A helical minibinder against a Lactobacillales glyoxalase

The starting design is a 71-residue minibinder that lays its first and third helices across strands and an adjoining helix of a glyoxalase from Lactobacillales.

Target sequence, possibly one domain of the protein: MKKTEIAIFLTLNGKANEAIEFYQTLFNGDLLFKITNKEFKERMNPTIEIPKEEEAFISHSILMIGNLQLQIADNPVYPSMTFVEGTTMSFSVLTKNIGEAQTLYEDIVAYKDTVILQEPTTNEFADFYAIVKDPYGVIIQLTNEREADPSKKGNQ

Starting binder sequence: QSFSKYQFAFRLMSNFVNRFRRSGRFDEEVADQLLNRFAQEMRKHGFTEEEIERFVDLFIDIFEKLLERLQ

Predicted structure:
């Protein structure tokens, strides 16, 4: 039976190739497909005009992060709109253990352009909780869930 | 002629890749069915048979990678 599915599409402003590598490395992603504007012209339609400075821009890509399909491109879907970073969407990263969360946090904040929105803390839900805005403008929430009593772990 | 026509084709292709991955059946029969449906949708949107063939070639490359990784 066919079900409605959702994927994430990131429209970036010339940074897509860097972002693909960043997310692939950070999340051990599987890059299924990537094509530059130059490759697209050569393979699909030689008659299109591509400014030289945009030849390395990403026309399309498909990066798998576990079961999540992440599509990343530099060409705007809505060419009359200006590129802006937003706050309404974020990645919710749920780690298997606190060491993984700490490593991801440290890897992301090592980038100069990362903005820390919430430093690592504990709360009712989490032994590790942090919020960053990564170098490509994506908000990432890092969470390691608090381990319940081991004898009762299966009750959730 | 902008990228918008081809952006539609790339998104359509990506959606069919996701349908294959989530189908629960990772075999050539499912892949062939999805390729045929992808080509039909491109035809509805006015792509030439040459354009469709080139996109189908990209799609086949992706299917081959997925089949290798999923055994």
């Amino acid at each position: 039976m066919k079900k409605t599915e959702i994927a994430i599409f990131l429209t970036l402003n010339g940074k897509a190739n860097e972002a693909i590598e960043f997310y692939q490395t950070l999340f051990n992603g599987d890059l299924l497909f990537k094509i530059t504007n130059k490759e697209f012209k050569e393979r699909m339609n030689p008659t299109i005009e591509i400014p030289k400075e945009e030849e390395a821009f990403i026309s399309h890509s498909i990066l798998m992060i576990g079961n999540l399909q992440l599509q990343i491109a530099d060409n705007p879907v809505y060419p009359s709109m200006t590129f802006v970073e937003g706050t309404t969407m974020s990645f919710s990263v749920l780690t298997k253990n606190i060491g993984e969360a700490q490593t991801l946090y440290e890897d992301i904040v090592a980038y100069k352009d990362t903005v820390i929105l919430q430093e690592p803390t504990t709360n009712e839900f989490a032994d590790f909780y942090a919020i960053v805005k990564d170098p490509y403008g994506v908000i990432i929430q890092l969470t390691n869930e608090r381990e319940a009593d081991p004898s009762k772990k299966g009750n959730q | 002629q902008s990228f918008s026509k081809y952006q539609f084709a790339f998104r359509l292709m990506s959606n069919f890749v996701n349908r294959f991955r989530r189908s629960g059946r990772f075999d050539e029969e499912v892949a062939d069915q999805l390729l045929n449906r992808f080509a039909q949708e491109m035809r509805k949107h006015g792509f030439t048979e040459e354009e469709i063939e080139r996109f189908v070639d990209l799609f086949i490359d992706i299917f081959e990678k997925l089949l290798e990784r999923l055994q």

Binder Tyr6, Phe10, Met13, Phe55, Leu58 and Ile62 cover a hydrophobic patch formed by target Phe33, Ile35, Phe40 and Met44. Binder Ser14 hydrogen-bonds to target His60, while binder Arg22 and Arg69 form salt bridges with target Glu5 and Asp30, respectively. All structures and binding changes here are computed predictions, not measurements.

Each mutant is compared with the parent sequence, meaning the best design so far. Residues belong to the binder unless marked as the target's.

The first mutant changes Asn18 to Gln, Arg22 to Met and Arg69 to Gln. Asn18 and Arg22 originally engage target Glu5, and Arg69 pairs with target Asp30. Predicted binding is about the same, so the parent sequence stays. Gln18 rests against target Gln69 and both salt bridges disappear, suggesting that these charge pairs are dispensable.

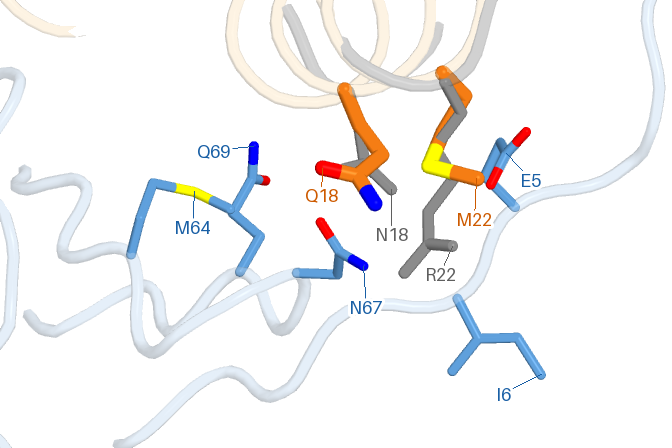
Asn18 to Gln and Arg22 to Met near target Glu5, Asn67 and Gln69, with old side chains gray, new ones orange and target residues blue. Here and below, any dashes link polar atoms that lie close in one sampled model; some don't hold up in repeat predictions, and the text doesn't count them.

The next mutant combines Asn18 to Lys, Arg19 to Ile and Ile62 to Val. The original residues meet target Glu5, Lys2 and Phe33, respectively. This combination ranks lower and is dropped. The mutant cannot be placed reliably on the target, so contacts offer no explanation.

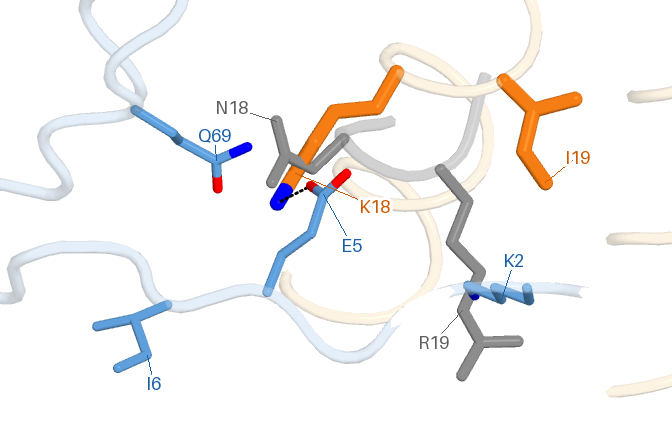
Asn18 to Lys and Arg19 to Ile near target Lys2 and Glu5.

Tyr6 to Asp replaces a first-helix ring that lies against target Phe40 and hydrogen-bonds to target Asn45. The replacement is expected to hurt binding and is not kept. Asp6 retains both contacts, although Phe3 loses touch with target Phe40. A small, charged group probably covers this hydrophobic surface less well than a ring.

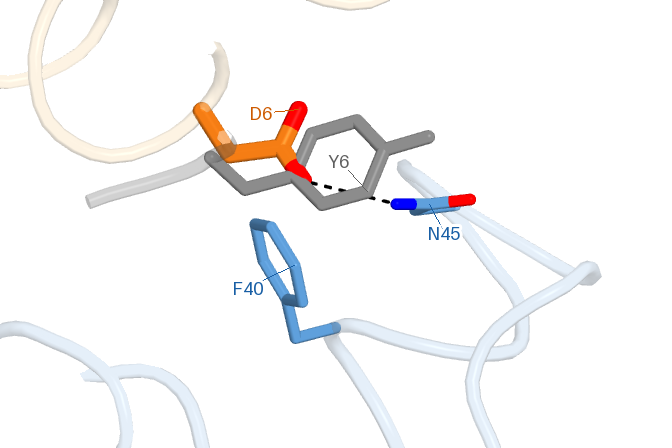
Tyr6 to Asp beside target Phe40 and Asn45.

Gln7 to Asn is paired with Arg69 to Lys. Gln7 hydrogen-bonds to the backbone of target Asn75 and Pro76, and Arg69 bridges to target Asp30. The mutant ranks about level with the parent sequence, which is retained. Lys69 preserves the salt bridge, whereas the shorter Asn7 only grazes target Pro76, so those backbone bonds may add little.

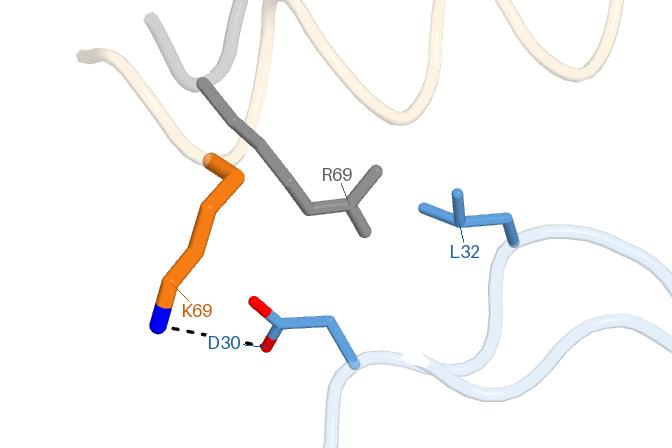
Arg69 to Lys beside target Asp30 and Leu32.

On the first helix, Arg11 to Gln and Met13 to Phe alter residues that touch target Phe9 and Phe33, respectively. The pair is computed to be roughly neutral and is set aside. Phe13 reaches target Phe33 and Ile62, while Gln11 makes only glancing contact with target Phe9 and Gln71. The two effects could be small or could cancel.

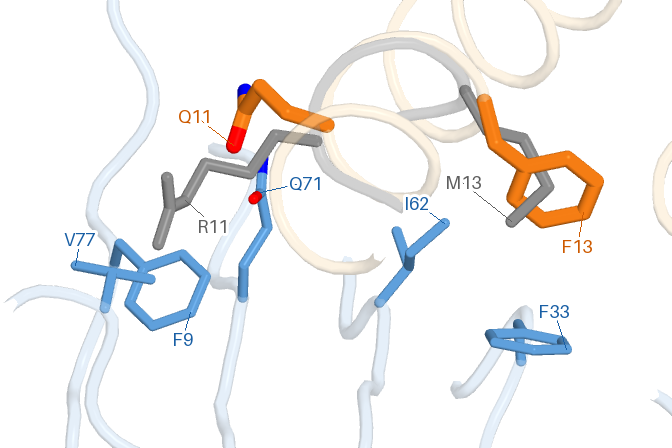
Arg11 to Gln and Met13 to Phe near target Phe9, Phe33, Ile62 and Gln71.

Arg11 to Gln is then made alone, again removing the arginine that leans on target Phe9. This mutant is predicted to bind better and becomes the parent sequence. Gln11 merely brushes target Gln71, so the benefit may come from removing a long, charged side chain from a hydrophobic neighbor. The comparison suggests that Phe13 offsets this gain in the preceding mutant.

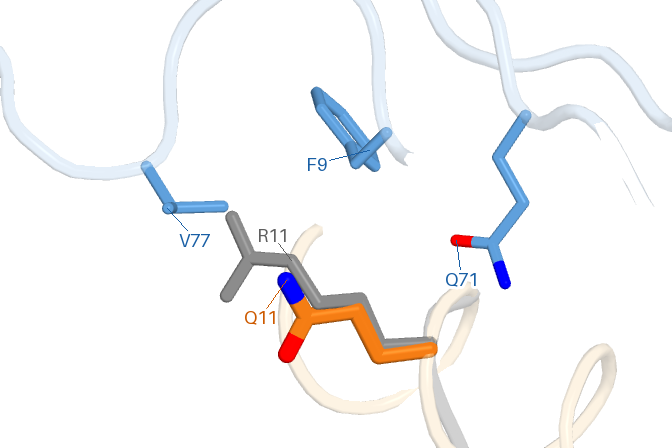
Arg11 to Gln near target Phe9, Gln71 and Val77.

Tyr6 to Ile revisits the ring that contacts target Phe40 and Asn45. The replacement is computed to be unfavorable, and tyrosine stays. Ile6 still meets target Phe40 but cannot make the side-chain hydrogen bond. Since aspartate keeps that bond and also ranks lower, the site seems to prefer a large ring together with a polar tip.

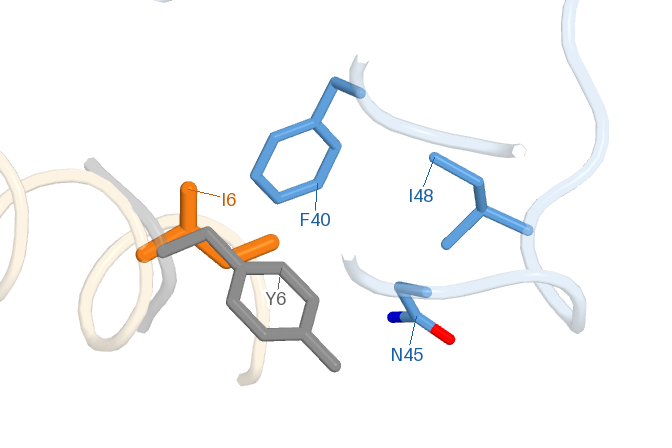
Tyr6 to Ile near target Phe40, Asn45 and Ile48.

Another mutant carries Phe10 to Leu, Arg21 to Ile and Leu58 to Gln. Phe10 nests among target Phe33, Ile35, Phe40, Ser59 and His60; Arg21 contacts target Met64 and Gly66; Leu58 covers target Phe33 and Met44. The mutant is predicted to bind worse and is discarded. Leu10 no longer reaches target Ile35 or Ser59, Ile21 lacks the bond to the target Gly66 backbone, and Gln58 puts an amide against hydrophobic residues. Any of these could contribute.

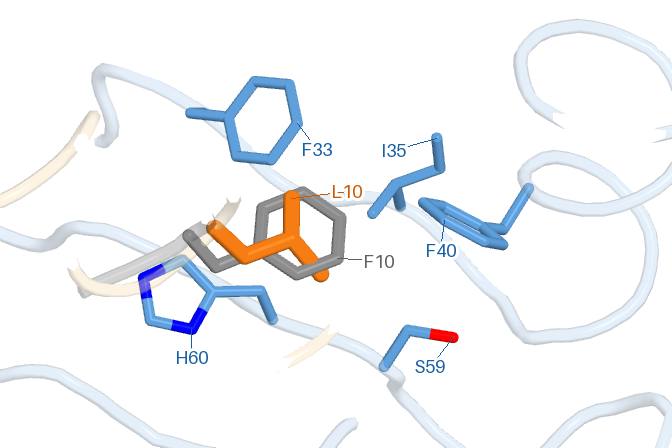
Phe10 to Leu among target Phe33, Ile35, Phe40, Ser59 and His60.

Ser14 to Leu comes with Arg54 to Asp. Ser14 hydrogen-bonds to target His60 and sits against target Ile62 and Gln71, while Arg54 touches target Met44 and bonds to the target Arg43 backbone. The pair ranks far lower and is rejected. No dependable binding arrangement emerges. Leucine may crowd the serine's site, but its effect cannot be separated from the charge reversal.

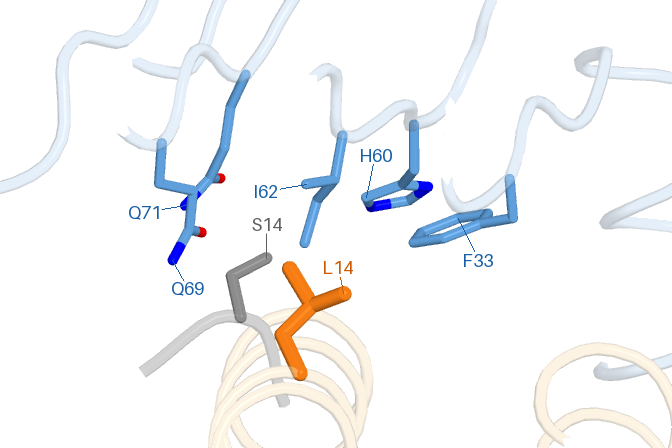
Ser14 to Leu near target His60, Ile62, Gln69 and Gln71.

Arg21 to Tyr and Asp57 to Ser follow. Arg21 lies along target Met64 and bonds to the target Gly66 backbone, whereas Asp57, on the third helix, has no persistent partner. Together they are computed to be favorable, and both enter the parent sequence. Tyr21 covers target Leu32 and Met64 and hydrogen-bonds to target Asp30, Ser57 bonds to target Arg43, and Val17 gains contact with target Ile62. Tyrosine plausibly suits a hydrophobic patch with an acidic edge, though either replacement could supply the gain.

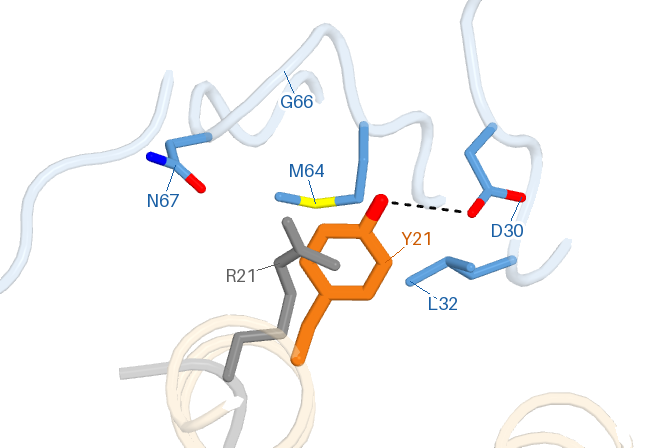
Arg21 to Tyr near target Asp30, Leu32 and Met64.

Asn15 to Ser, Arg54 to Lys and Phe55 to Trp are made together. Asn15 only skims target Glu5, the other two rest on target Met44, and Arg54 also bonds to the target Arg43 backbone. The set is expected to help binding, and all three are carried forward. Ser15 takes over from Asn18 in hydrogen-bonding to target Glu5, Lys54 keeps only the target Met44 contact, and Trp55 spans target Phe40 and Met44. Wider coverage by the larger ring is one possible reason, but no replacement is isolated.

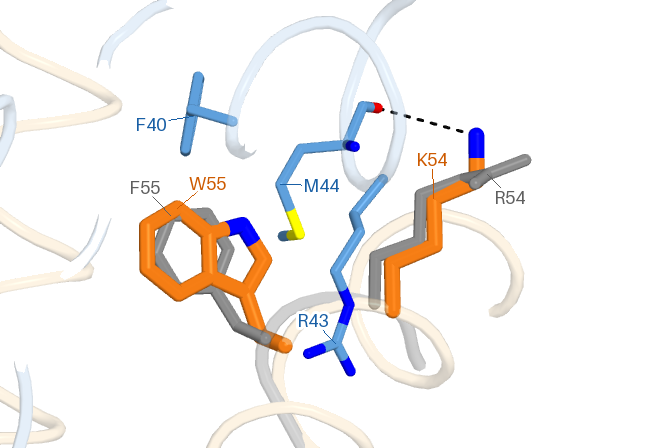
Arg54 to Lys and Phe55 to Trp beside target Phe40, Arg43 and Met44.

Tyr6 to Asp, Phe10 to Tyr and Ser14 to Pro alter successive turns of the first helix. Tyr6 contacts target Phe40, Asn45 and Ile48, Phe10 sits in the central hydrophobic patch, and Ser14 bonds to target His60. Predicted binding is far worse, so none is kept. Tyr10 gains a hydrogen bond to target Ser59 but leaves target Phe33 and Ile35. Asp6 retains only target Phe40, and Pro14 loses the bond to target His60. Lost packing probably matters, and proline may also distort the helix.

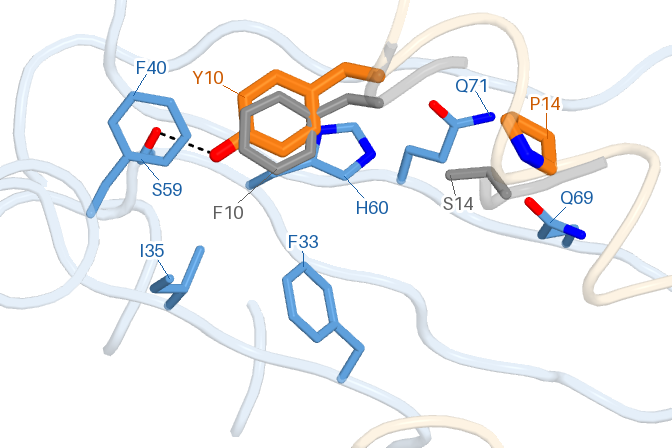
Phe10 to Tyr and Ser14 to Pro near target Phe33, Phe40, Ser59 and His60.

Tyr6 to Ile and Phe10 to Asn replace two rings that share target Phe40 and reach the surface around it. This mutant ranks far below the parent sequence and is dropped. Ile6 touches only target Phe40, and Asn10 only target His60. The loss exceeds that from Ile6 alone in an earlier parent sequence, suggesting an important role for Phe10.

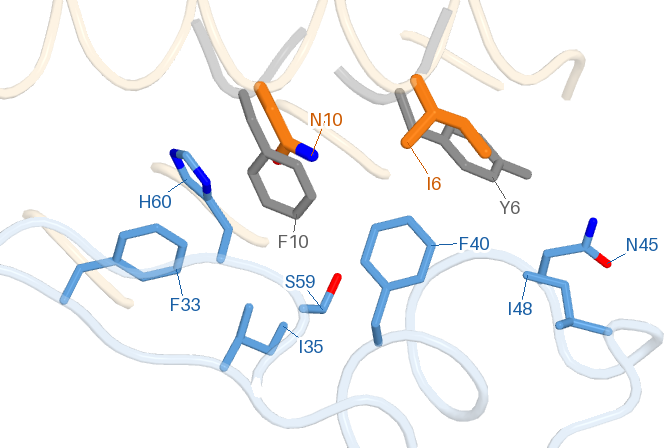
Tyr6 to Ile and Phe10 to Asn near target Phe33, Phe40, Asn45 and His60.

Gln1 to His accompanies Arg22 to Ile. Gln1 has no lasting target contact, while Arg22 bonds to the target Asn67 backbone. Little change in binding is expected, and the parent sequence stands. Neither new residue engages the target steadily, which again suggests that Arg22 contributes little.

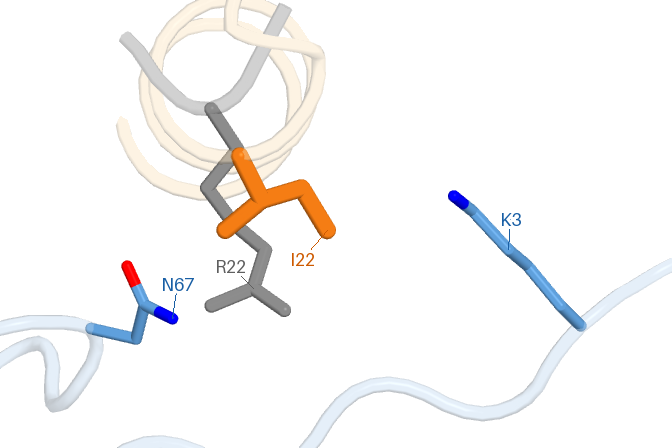
Arg22 to Ile near target Lys3 and Asn67.

Ile52 to Val shortens a third-helix residue away from the interface. The ranking is essentially unchanged, and isoleucine remains. Valine also finds no target partner, the likely reason that this conservative replacement is tolerated.

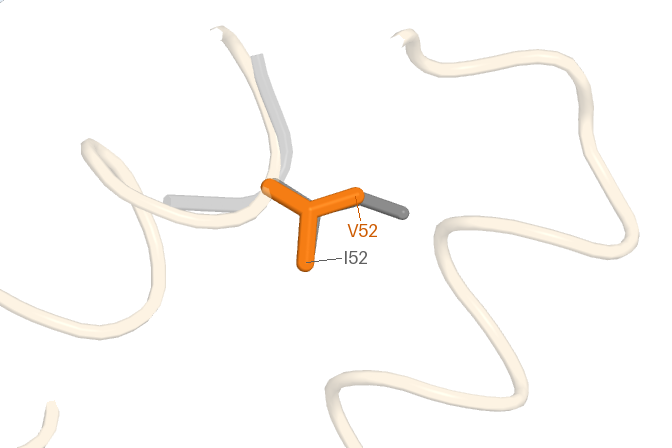
Ile52 to Val, with no target residue close enough to draw.

Leu70 to Phe enlarges a residue near the binder's C-terminus that has no stable target contact. The mutant is predicted to bind about as well and is not adopted. Leu66 gains contact with target Leu32, but Phe70 itself stays unengaged, so its extra bulk probably adds little.

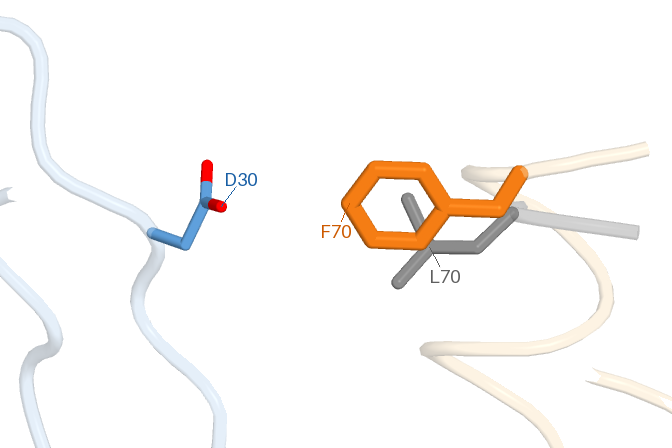
Leu70 to Phe near target Asp30.

Gln1 to Glu, Gln11 to Glu and Met13 to Ala are combined. Gln1 has no regular partner, Gln11 by now hydrogen-bonds to target Gln71, and Met13 lies against target Phe33. The combination is computed to be unfavorable and is discarded. Glu1 stays free and Glu11 keeps the bond, but Ala13 falls short of target Phe33. Elsewhere, Ser15 loses target Glu5 and Tyr21 loses target Leu32. Reduced packing or added negative charge could be responsible.

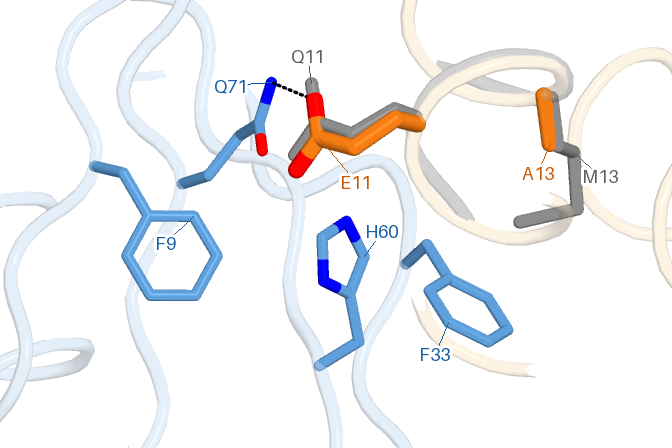
Gln11 to Glu and Met13 to Ala near target Phe9, Phe33 and Gln71.

The best design overall carries Arg11 to Gln, Asn15 to Ser, Arg21 to Tyr, Arg54 to Lys, Phe55 to Trp and Asp57 to Ser. It is predicted to bind far better than the starting design, and its interface is modelled with confidence.

Final binder sequence: QSFSKYQFAFQLMSSFVNRFYRSGRFDEEVADQLLNRFAQEMRKHGFTEEEIEKWVSLFIDIFEKLLERLQ

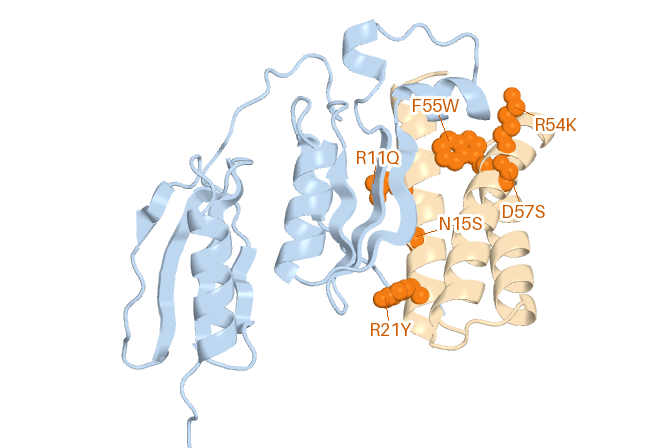
The final complex, with the target pale blue, the binder pale orange and side chains that differ from the start as orange spheres.

Against this target, the predictions favor broad hydrophobic coverage of target Phe33, Ile35, Phe40 and Met44. This comes from aromatic Tyr6, Phe10 and Trp55, supported by Met13, Leu58 and Ile62. Around that core they favor neutral polar side chains: Gln11 at target Gln71, Ser14 at target His60, Ser15 at target Glu5 and Ser57 at target Arg43. Tyr21 adds a ring over target Leu32 and Met64 and a hydroxyl for target Asp30. Of the retained replacements, only Gln11 is shown to be favorable on its own.

The predictions disfavor giving up the ring at position 6. They also disfavor combinations that shrink Phe10 or make it polar, put leucine or proline at position 14, or trim Met13 to alanine. Positions 22, 52, 69 and 70 tolerate the replacements tried but show no predicted gain.